Single-residue edits to a nanobody designed against rubrerythrin

The target is rubrerythrin, with the sequence: MAKSVKGTQTEKNLLTSFAGESQARMRYTYFASVAKKEGYEQIAAIFTETADQEKEHAKRMFKYLEGGMVEITASYPAGVISTTLDNLKEAAAGEHEEWSLDYPHFADVAEKEGFYEIAAMYRNISIAEKGHEERYLAFVNNIENATVFAKEGEVVWQCRNCGFIYTGKEAPEVCPACLHPQAYFEVKKENY

The starting nanobody, numbered sequentially along its chain, is: EVQLVESGGGLVQAGGSLGLSCSASGLPLSKYNNGWYRQAPGKQREFVARIYGYDSTSYADTVKGRFTISRDNAKNTVYLQMNSLKPEDTAVYYCSSYSSLRQQYWGQGTLVTVSS

Folding the sequences together gives this model.
Amino acid sequence: MAKSVKGTQTEKNLLTSFAGESQARMRYTYFASVAKKEGYEQIAAIFTETADQEKEHAKRMFKYLEGGMVEITASYPAGVISTTLDNLKEAAAGEHEEWSLDYPHFADVAEKEGFYEIAAMYRNISIAEKGHEERYLAFVNNIENATVFAKEGEVVWQCRNCGFIYTGKEAPEVCPACLHPQAYFEVKKENY
Amino acid sequence: EVQLVESGGGLVQAGGSLGLSCSASGLPLSKYNNGWYRQAPGKQREFVARIYGYDSTSYADTVKGRFTISRDNAKNTVYLQMNSLKPEDTAVYYCSSYSSLRQQYWGQGTLVTVSS
Repeated sequence: MAKSVKGTQTEKNLLTSFAGESQARMRYTYFASVAKKEGYEQIAAIFTETADQEKEHAKRMFKYLEGGMVEITASYPAGVISTTLDNLKEAAAGEHEEWSLDYPHFADVAEKEGFYEIAAMYRNISIAEKGHEERYLAFVNNIENATVFAKEGEVVWQCRNCGFIYTGKEAPEVCPACLHPQAYFEVKKENY
Repeated sequence: EVQLVESGGGLVQAGGSLGLSCSASGLPLSKYNNGWYRQAPGKQREFVARIYGYDSTSYADTVKGRFTISRDNAKNTVYLQMNSLKPEDTAVYYCSSYSSLRQQYWGQGTLVTVSS
């Protein structure tokens, strides 16, 4: 029979992390829009995908809550929606803090209070958050080094819009198949 | 109890350099985002520089190329090196530490005056 979280520190932590994941989802949705406008279609897609993943994390936390009205008092970044580079840095910072500081701590508290399933949840979500940070930082490096659309050696590029494939150091300025701009090129995925 | 203490402020002539430091007790700076903000008389506090927990940095446009933020984890201290100072850089400089889910901590500030 499941133990109630009512009145415990773990209940407060669930509310905090639910609000944090929900807030991150909204911020990443806004950052995706900026990335599209700045000509980074791959980065926009990753922000959208990550926002959807944060929604799933928030759902796990929400399902441990026991209904009724709750009060949450917390501090969150109400940060400026800025350039894609700045937005990636802020997103990476939030992910870093979650996997390295906040969620390990919430897991330890849950374990001490006898909520072993919740402790496991926080530890496993931390693995996902570290992965989120890693890919955001990869894009930070690509923008800072001007390597989003150019690499040191020849790579296979693929148009996200139509699938056209090109081998070279730099992605085409315009896709010759569908006429979409360079913004739609990425290094070809091999995730199958 | 968390305390942030700034030092290194003072009077400097335009074109000069000045180094600020911010020592922390009660929290490990390496696990937080650390920043410098400034407030000139009659103005709102504004962002100057930030070093993230993952060591990347960000700067306000008005200071890019002139200011450098760094962190020494062994000393639990954040630094702001200010070069090519201008009278417009005159302000009280505040150290801050924060995380995305947590409290933001502030120092009491150190005055920097840049004379023409």

All structures and binding outcomes described here are computed predictions rather than measurements.

K31I, in CDR1, is a predicted loss for binding compared with the starting design. The lysine only grazes target S100 and L101, yet with isoleucine the binder has no reliable modelled pose. So faint a contact does not explain the result, though a rigid, branched hydrophobe may be a poor substitute for a flexible, charged side chain at the rim of the site.

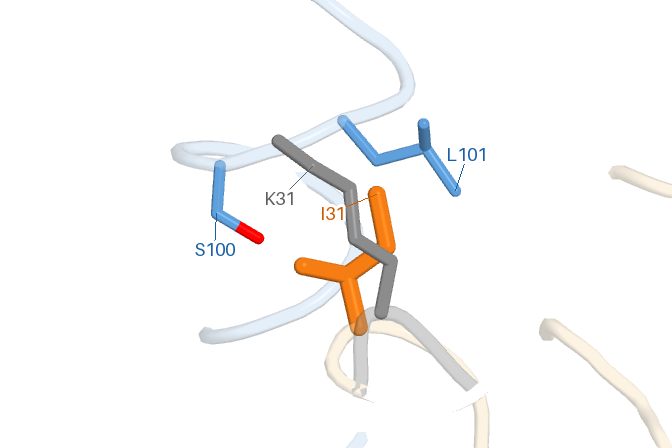
K31I beside target S100 and L101, with the old side chain in gray, the new one in orange and target residues in blue. Each close-up shows one of several predicted models, with close polar atoms joined by dashes; the text goes by what most predictions agree on, which may be fewer bonds.

Relative to the parent sequence, meaning the best design so far, S99R is predicted to bind worse. This CDR3 serine rests against target E97, and the mutant cannot be placed on the target with confidence. Arginine could in principle pair with the glutamate, but it is much larger than serine and may not fit.

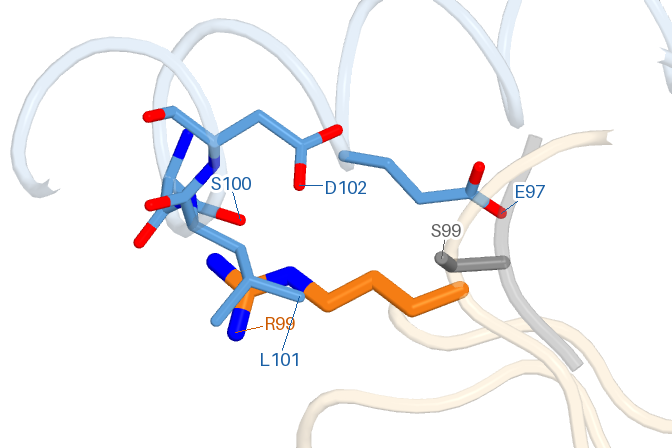
S99R laid onto the parent's pose, with target E97, S100, L101 and D102.

Swapped into the parent sequence, S56K is predicted to boost binding to the target. The CDR2 serine scarcely reaches target K89 and E144, whereas the lysine lies against V140, hydrogen-bonds to N141 and forms a salt bridge with E144. Its length and charge appear well matched to this helix, offering a hydrocarbon stem to the valine and an amine to the polar residues. In CDR3, binder L101 also gains a backbone-to-backbone hydrogen bond with target S75, and binder R102 now packs against target L101. S56K is carried forward.

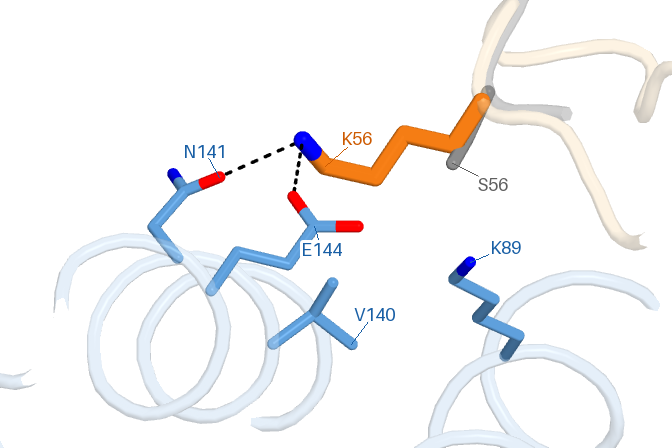
S56K with target K89, V140, N141 and E144.

L101G, in CDR3, is a large predicted loss for binding. In the parent sequence, the binder's leucine nestles against target T16, Y76, D102 and F106 while its backbone bonds to S75. The glycine mutant has no dependable pose. Glycine keeps the backbone groups but removes the side chain, which suggests that filling this partly aromatic patch helps anchor the loop.

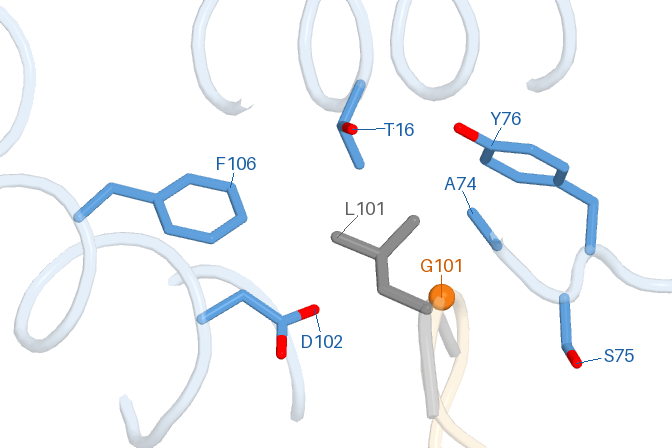
L101G with target T16, A74, S75, Y76, D102 and F106.

Relative to the parent sequence, which now carries K56, S99R is expected to bind far worse. The serine still sits against target E97, and arginine again leaves the complex without a credible pose. The added CDR2 contacts do not seem to compensate for a bulky residue here.

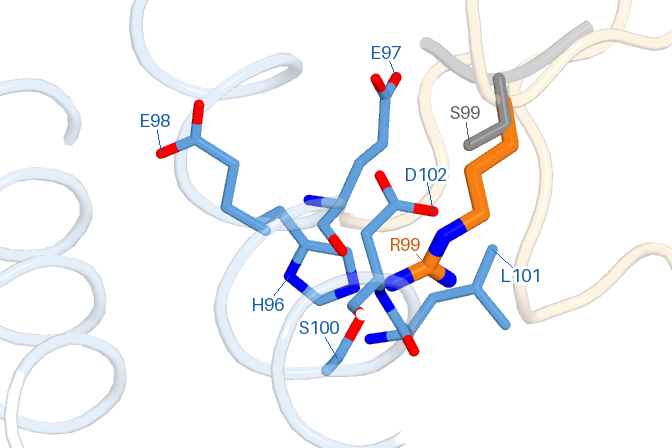
S99R laid onto the parent's pose, with target H96, E97, E98, S100, L101 and D102.

Introduced into the parent sequence, L101A is expected to impair binding severely. The leucine's contacts with target T16, Y76, D102 and F106 give way to an uncertain placement of the whole binder. Alanine is less flexible than glycine but fares similarly, so the missing hydrophobic bulk is a likelier cause than a loosened backbone.

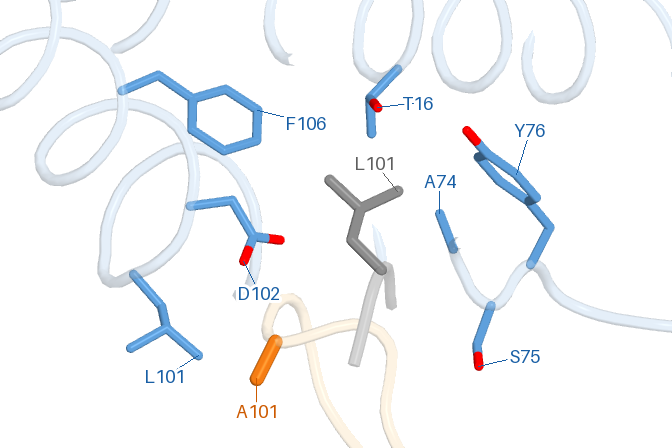
L101A laid onto the parent's pose, with target T16, A74, S75, Y76, L101, D102 and F106.

Y98R, in CDR3, is a large loss for predicted binding. The tyrosine only brushes target E90, and the arginine mutant settles into no trustworthy pose despite bringing an opposite charge near that glutamate. The target contact is too slight to account for this, and the tyrosine may instead support the binder's own loop structure.

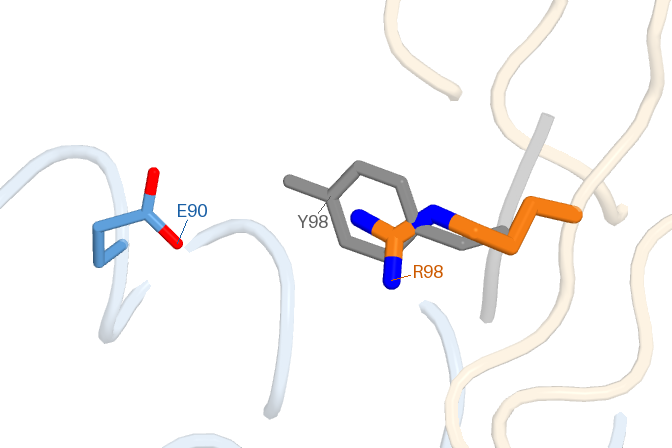
Y98R with target E90.

Compared with the parent sequence, N33R is predicted to bind better. The CDR1 asparagine hydrogen-bonds to target E97, while the arginine forms salt bridges with both E90 and E97 and packs against A93 between them. These residues lie on successive turns of one helix face, and the long side chain with its broad, positive tip seems suited to spanning them. N33R joins S56K in the parent sequence.

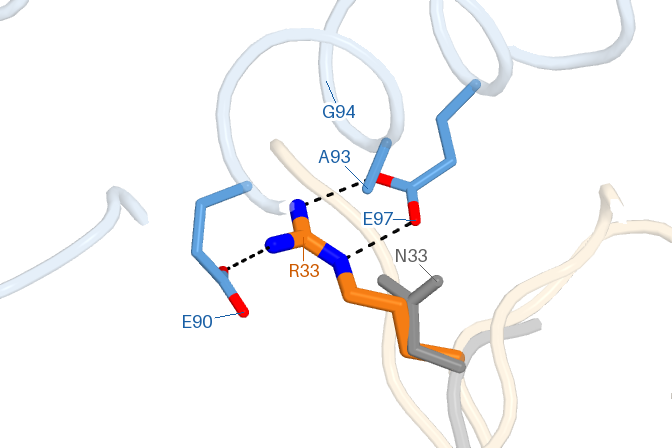
N33R with target E90, A93, G94 and E97.

Swapped into this updated parent sequence, S99R is predicted to impair binding greatly. The serine's packing against target E97 is once more replaced by an unresolved pose. The contrast with N33R is instructive: both positions adjoin E97, but arginine is favored only at position 33, presumably because it has room there and approaches from a suitable direction.

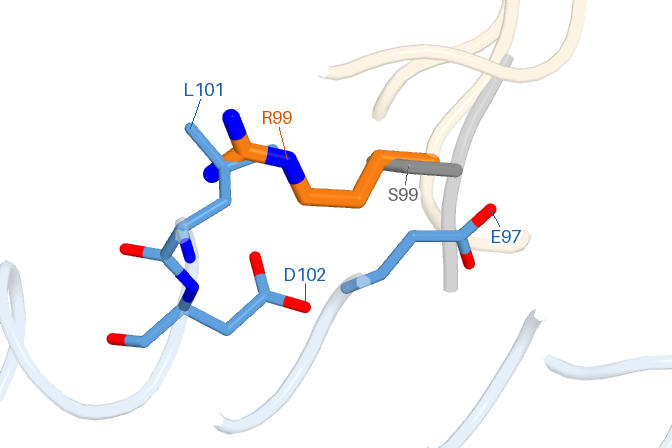
S99R laid onto the parent's pose, with target E97, L101 and D102.

K31L is a major predicted loss for binding. In the current parent sequence the lysine packs against target L101, and the leucine mutant yields no convincing pose. Pairing one leucine with another might look attractive, but as with isoleucine, hydrophobicity does not appear to replace what lysine offers.

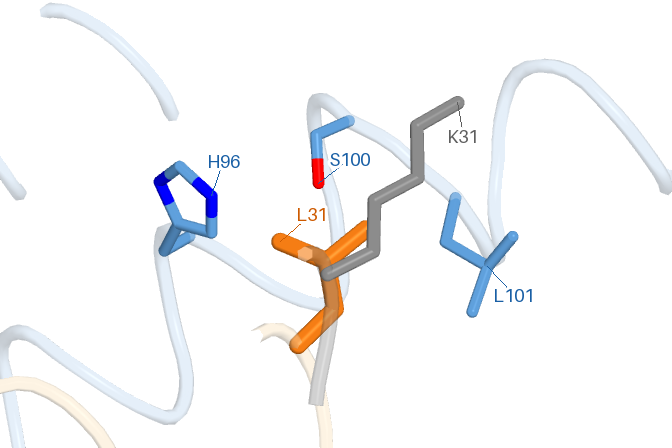
K31L with target H96, S100 and L101.

Relative to the parent sequence, K31Y is computed to bind far worse. The lysine's contact with target L101 is exchanged for a complex that cannot be modelled reliably. Isoleucine, leucine and tyrosine all remove the positive charge and add bulk near the backbone, and either change could be responsible.

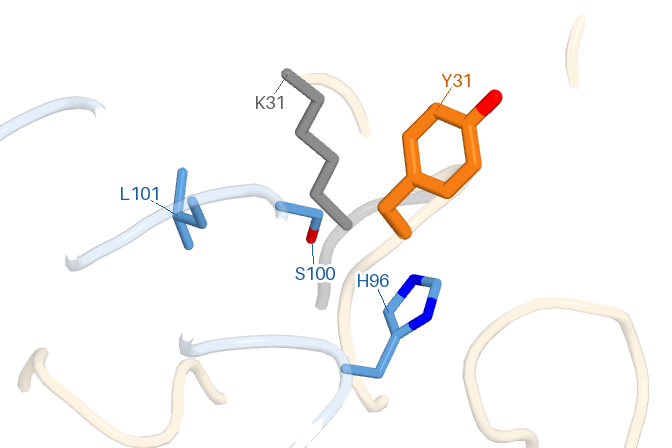
K31Y laid onto the parent's pose, with target H96, S100 and L101.

Placed in the parent sequence, R50Y is expected to weaken binding sharply. This CDR2 arginine forms a salt bridge with target E90, and the tyrosine mutant lacks a well-defined pose. Tyrosine can donate a hydrogen bond but cannot balance the glutamate's charge, so the ion pair seems to matter even with binder R33 also engaging E90.

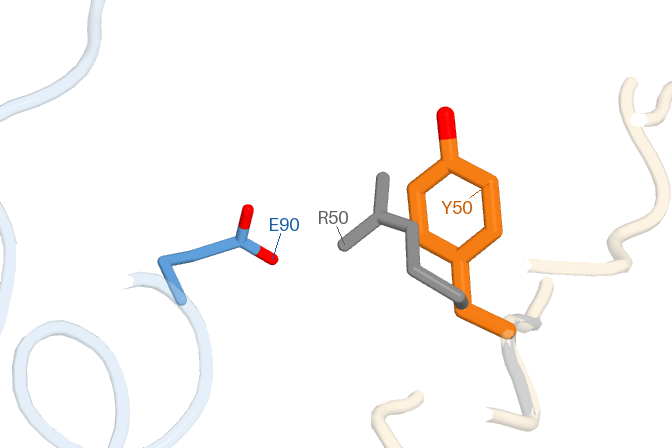
R50Y laid onto the parent's pose, with target E90.

Y32N, in CDR1, is a large predicted loss for binding. The tyrosine lies against target L101, whereas with asparagine no pose can be assigned confidently. A small polar amide offers the leucine much less surface than an aromatic ring does, and the ring may also help shape CDR1.

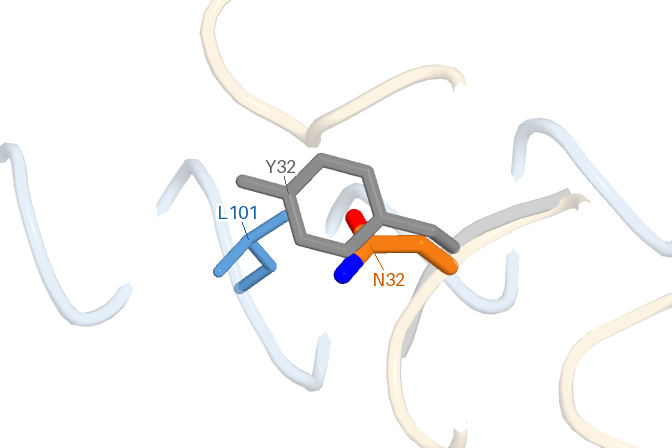
Y32N laid onto the parent's pose, with target L101.

Against the parent sequence, Q103P is expected to bind better. Glutamine and proline alike make only glancing contact with target S75, so the contacts do not explain the gain. One possibility is that proline, by restricting its backbone, steadies the CDR3 segment carrying binder L101 and R102. Q103P is retained alongside S56K and N33R.

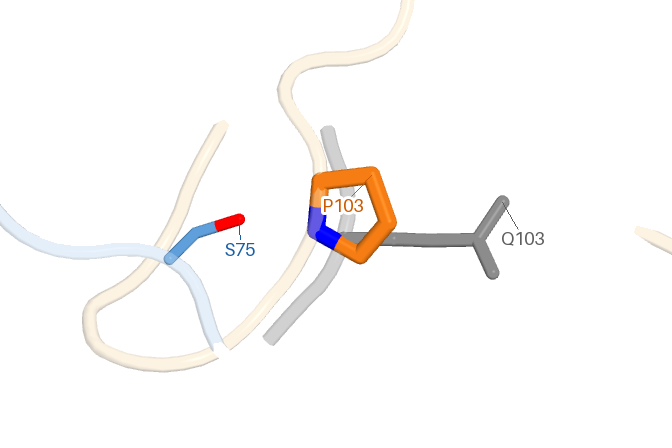
Q103P with target S75.

Swapped into the parent sequence, T57F is predicted to impair binding heavily. The CDR2 threonine hydrogen-bonds to target K89 through its backbone, and the phenylalanine mutant has no secure pose. Since phenylalanine has the same backbone groups, the effect is probably indirect, with the large ring perhaps disturbing the local conformation.

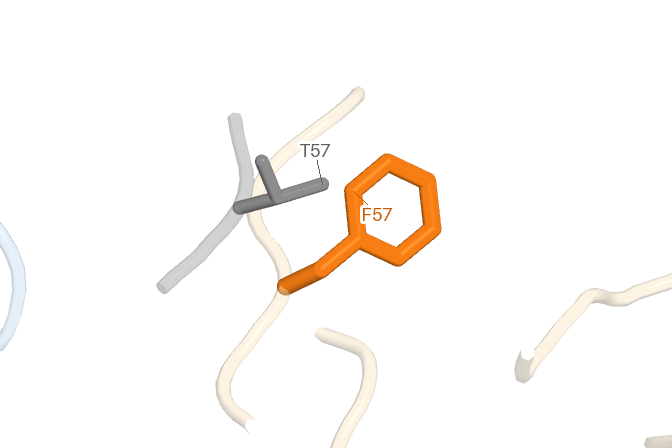
T57F, with no target residue close enough to be drawn.

Y98F is a large loss for modelled binding. The tyrosine now lightly touches target E90 and E97, and removing just its hydroxyl leaves the binder without a reliable pose. These faint contacts do not explain so large an effect. Taken with Y98R, the result suggests that neither a polar side chain nor an aromatic ring suffices alone.

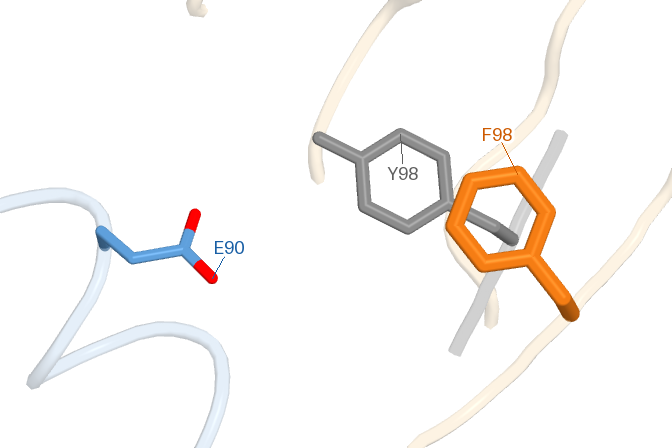
Y98F with target E90.

Relative to the parent sequence, S100T is predicted to bind better. The binder's CDR3 serine hydrogen-bonds to target E97 through both its backbone and its side chain. Threonine preserves this arrangement and adds packing against target Y76, so its extra methyl group plausibly supplies nonpolar contact at no cost to the hydroxyl. S100T is carried forward with the earlier gains.

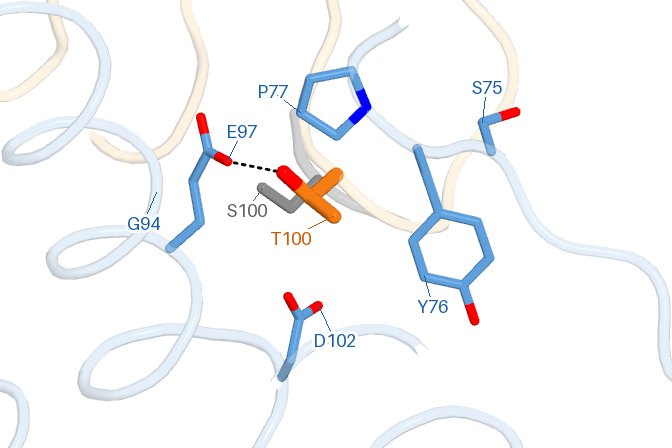
S100T with target S75, Y76, P77, G94, E97 and D102.

Introduced into the parent sequence, Y54V is expected to reduce binding greatly. The CDR2 tyrosine hydrogen-bonds to the backbone of target K89 and packs against K89, A92, A93 and L137, while valine keeps no consistent contact with the target. Binder K56 also loses its packing on V140 and its hydrogen bond to N141, and binder R33 shifts its packing from A93 to E97. Valine seems too short to reach this surface, and the wider changes suggest that the tyrosine helps position neighboring residues.

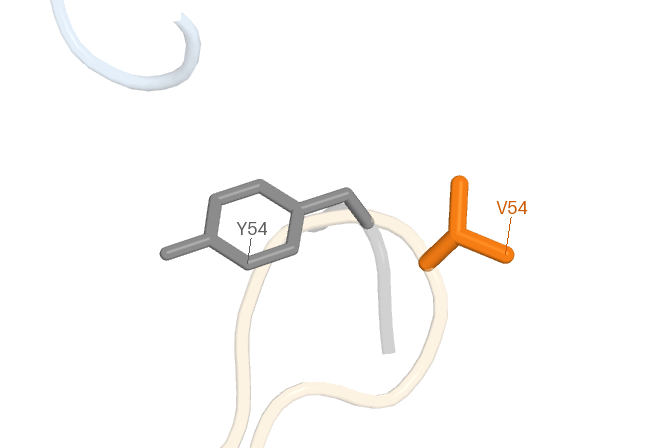
Y54V, with the old binder laid onto the new pose and no target residue close enough to be drawn.

The best design overall is N33R/S56K/S100T/Q103P. It is predicted to bind far better than the starting nanobody, and its interface is modelled with confidence.

Its sequence is: EVQLVESGGGLVQAGGSLGLSCSASGLPLSKYRNGWYRQAPGKQREFVARIYGYDKTSYADTVKGRFTISRDNAKNTVYLQMNSLKPEDTAVYYCSSYSTLRPQYWGQGTLVTVSS

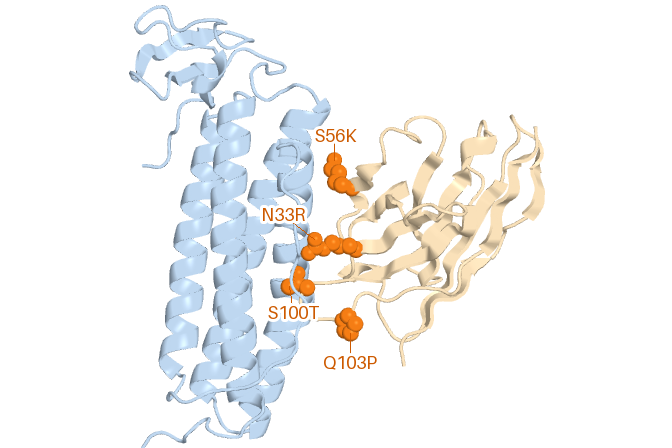
The final complex, with the target in pale blue, the binder in pale orange and the side chains that differ from the start as orange spheres.

The predictions favor a binder that brings well-placed positive charges to this target's acidic helices. Binder R33 bridges target E90 and E97, R50 pairs with E90, K56 reaches E144 and N141, and R102 pairs with D102. Lysine is also preferred at binder position 31, where in the final model it packs against target L101 and hydrogen-bonds to the backbone of target S100.

Around these charges, the models favor close packing. Binder Y52 and Y54 cover the helix face around target K89 and A93, with Y54 extending to L137, and binder L101 supplies hydrophobic bulk against target T16, Y76 and F106. Small hydroxyl-bearing residues suit the approach to target E97, with serine at binder position 99 and threonine at 100. Proline is favored at binder position 103, possibly for loop shape.

The predictions argue against shrinking binder Y32, Y54 or L101, placing bulky residues at 57 or 99, and trading K31 or R50 for the uncharged residues tried. They also favor keeping binder Y98, whose light contact with the target understates its apparent importance. Added positive charge is favored at positions 33 and 56, where it reaches a glutamate in the modelled complex, but is disfavored at 98 and 99 despite the acidic residues nearby.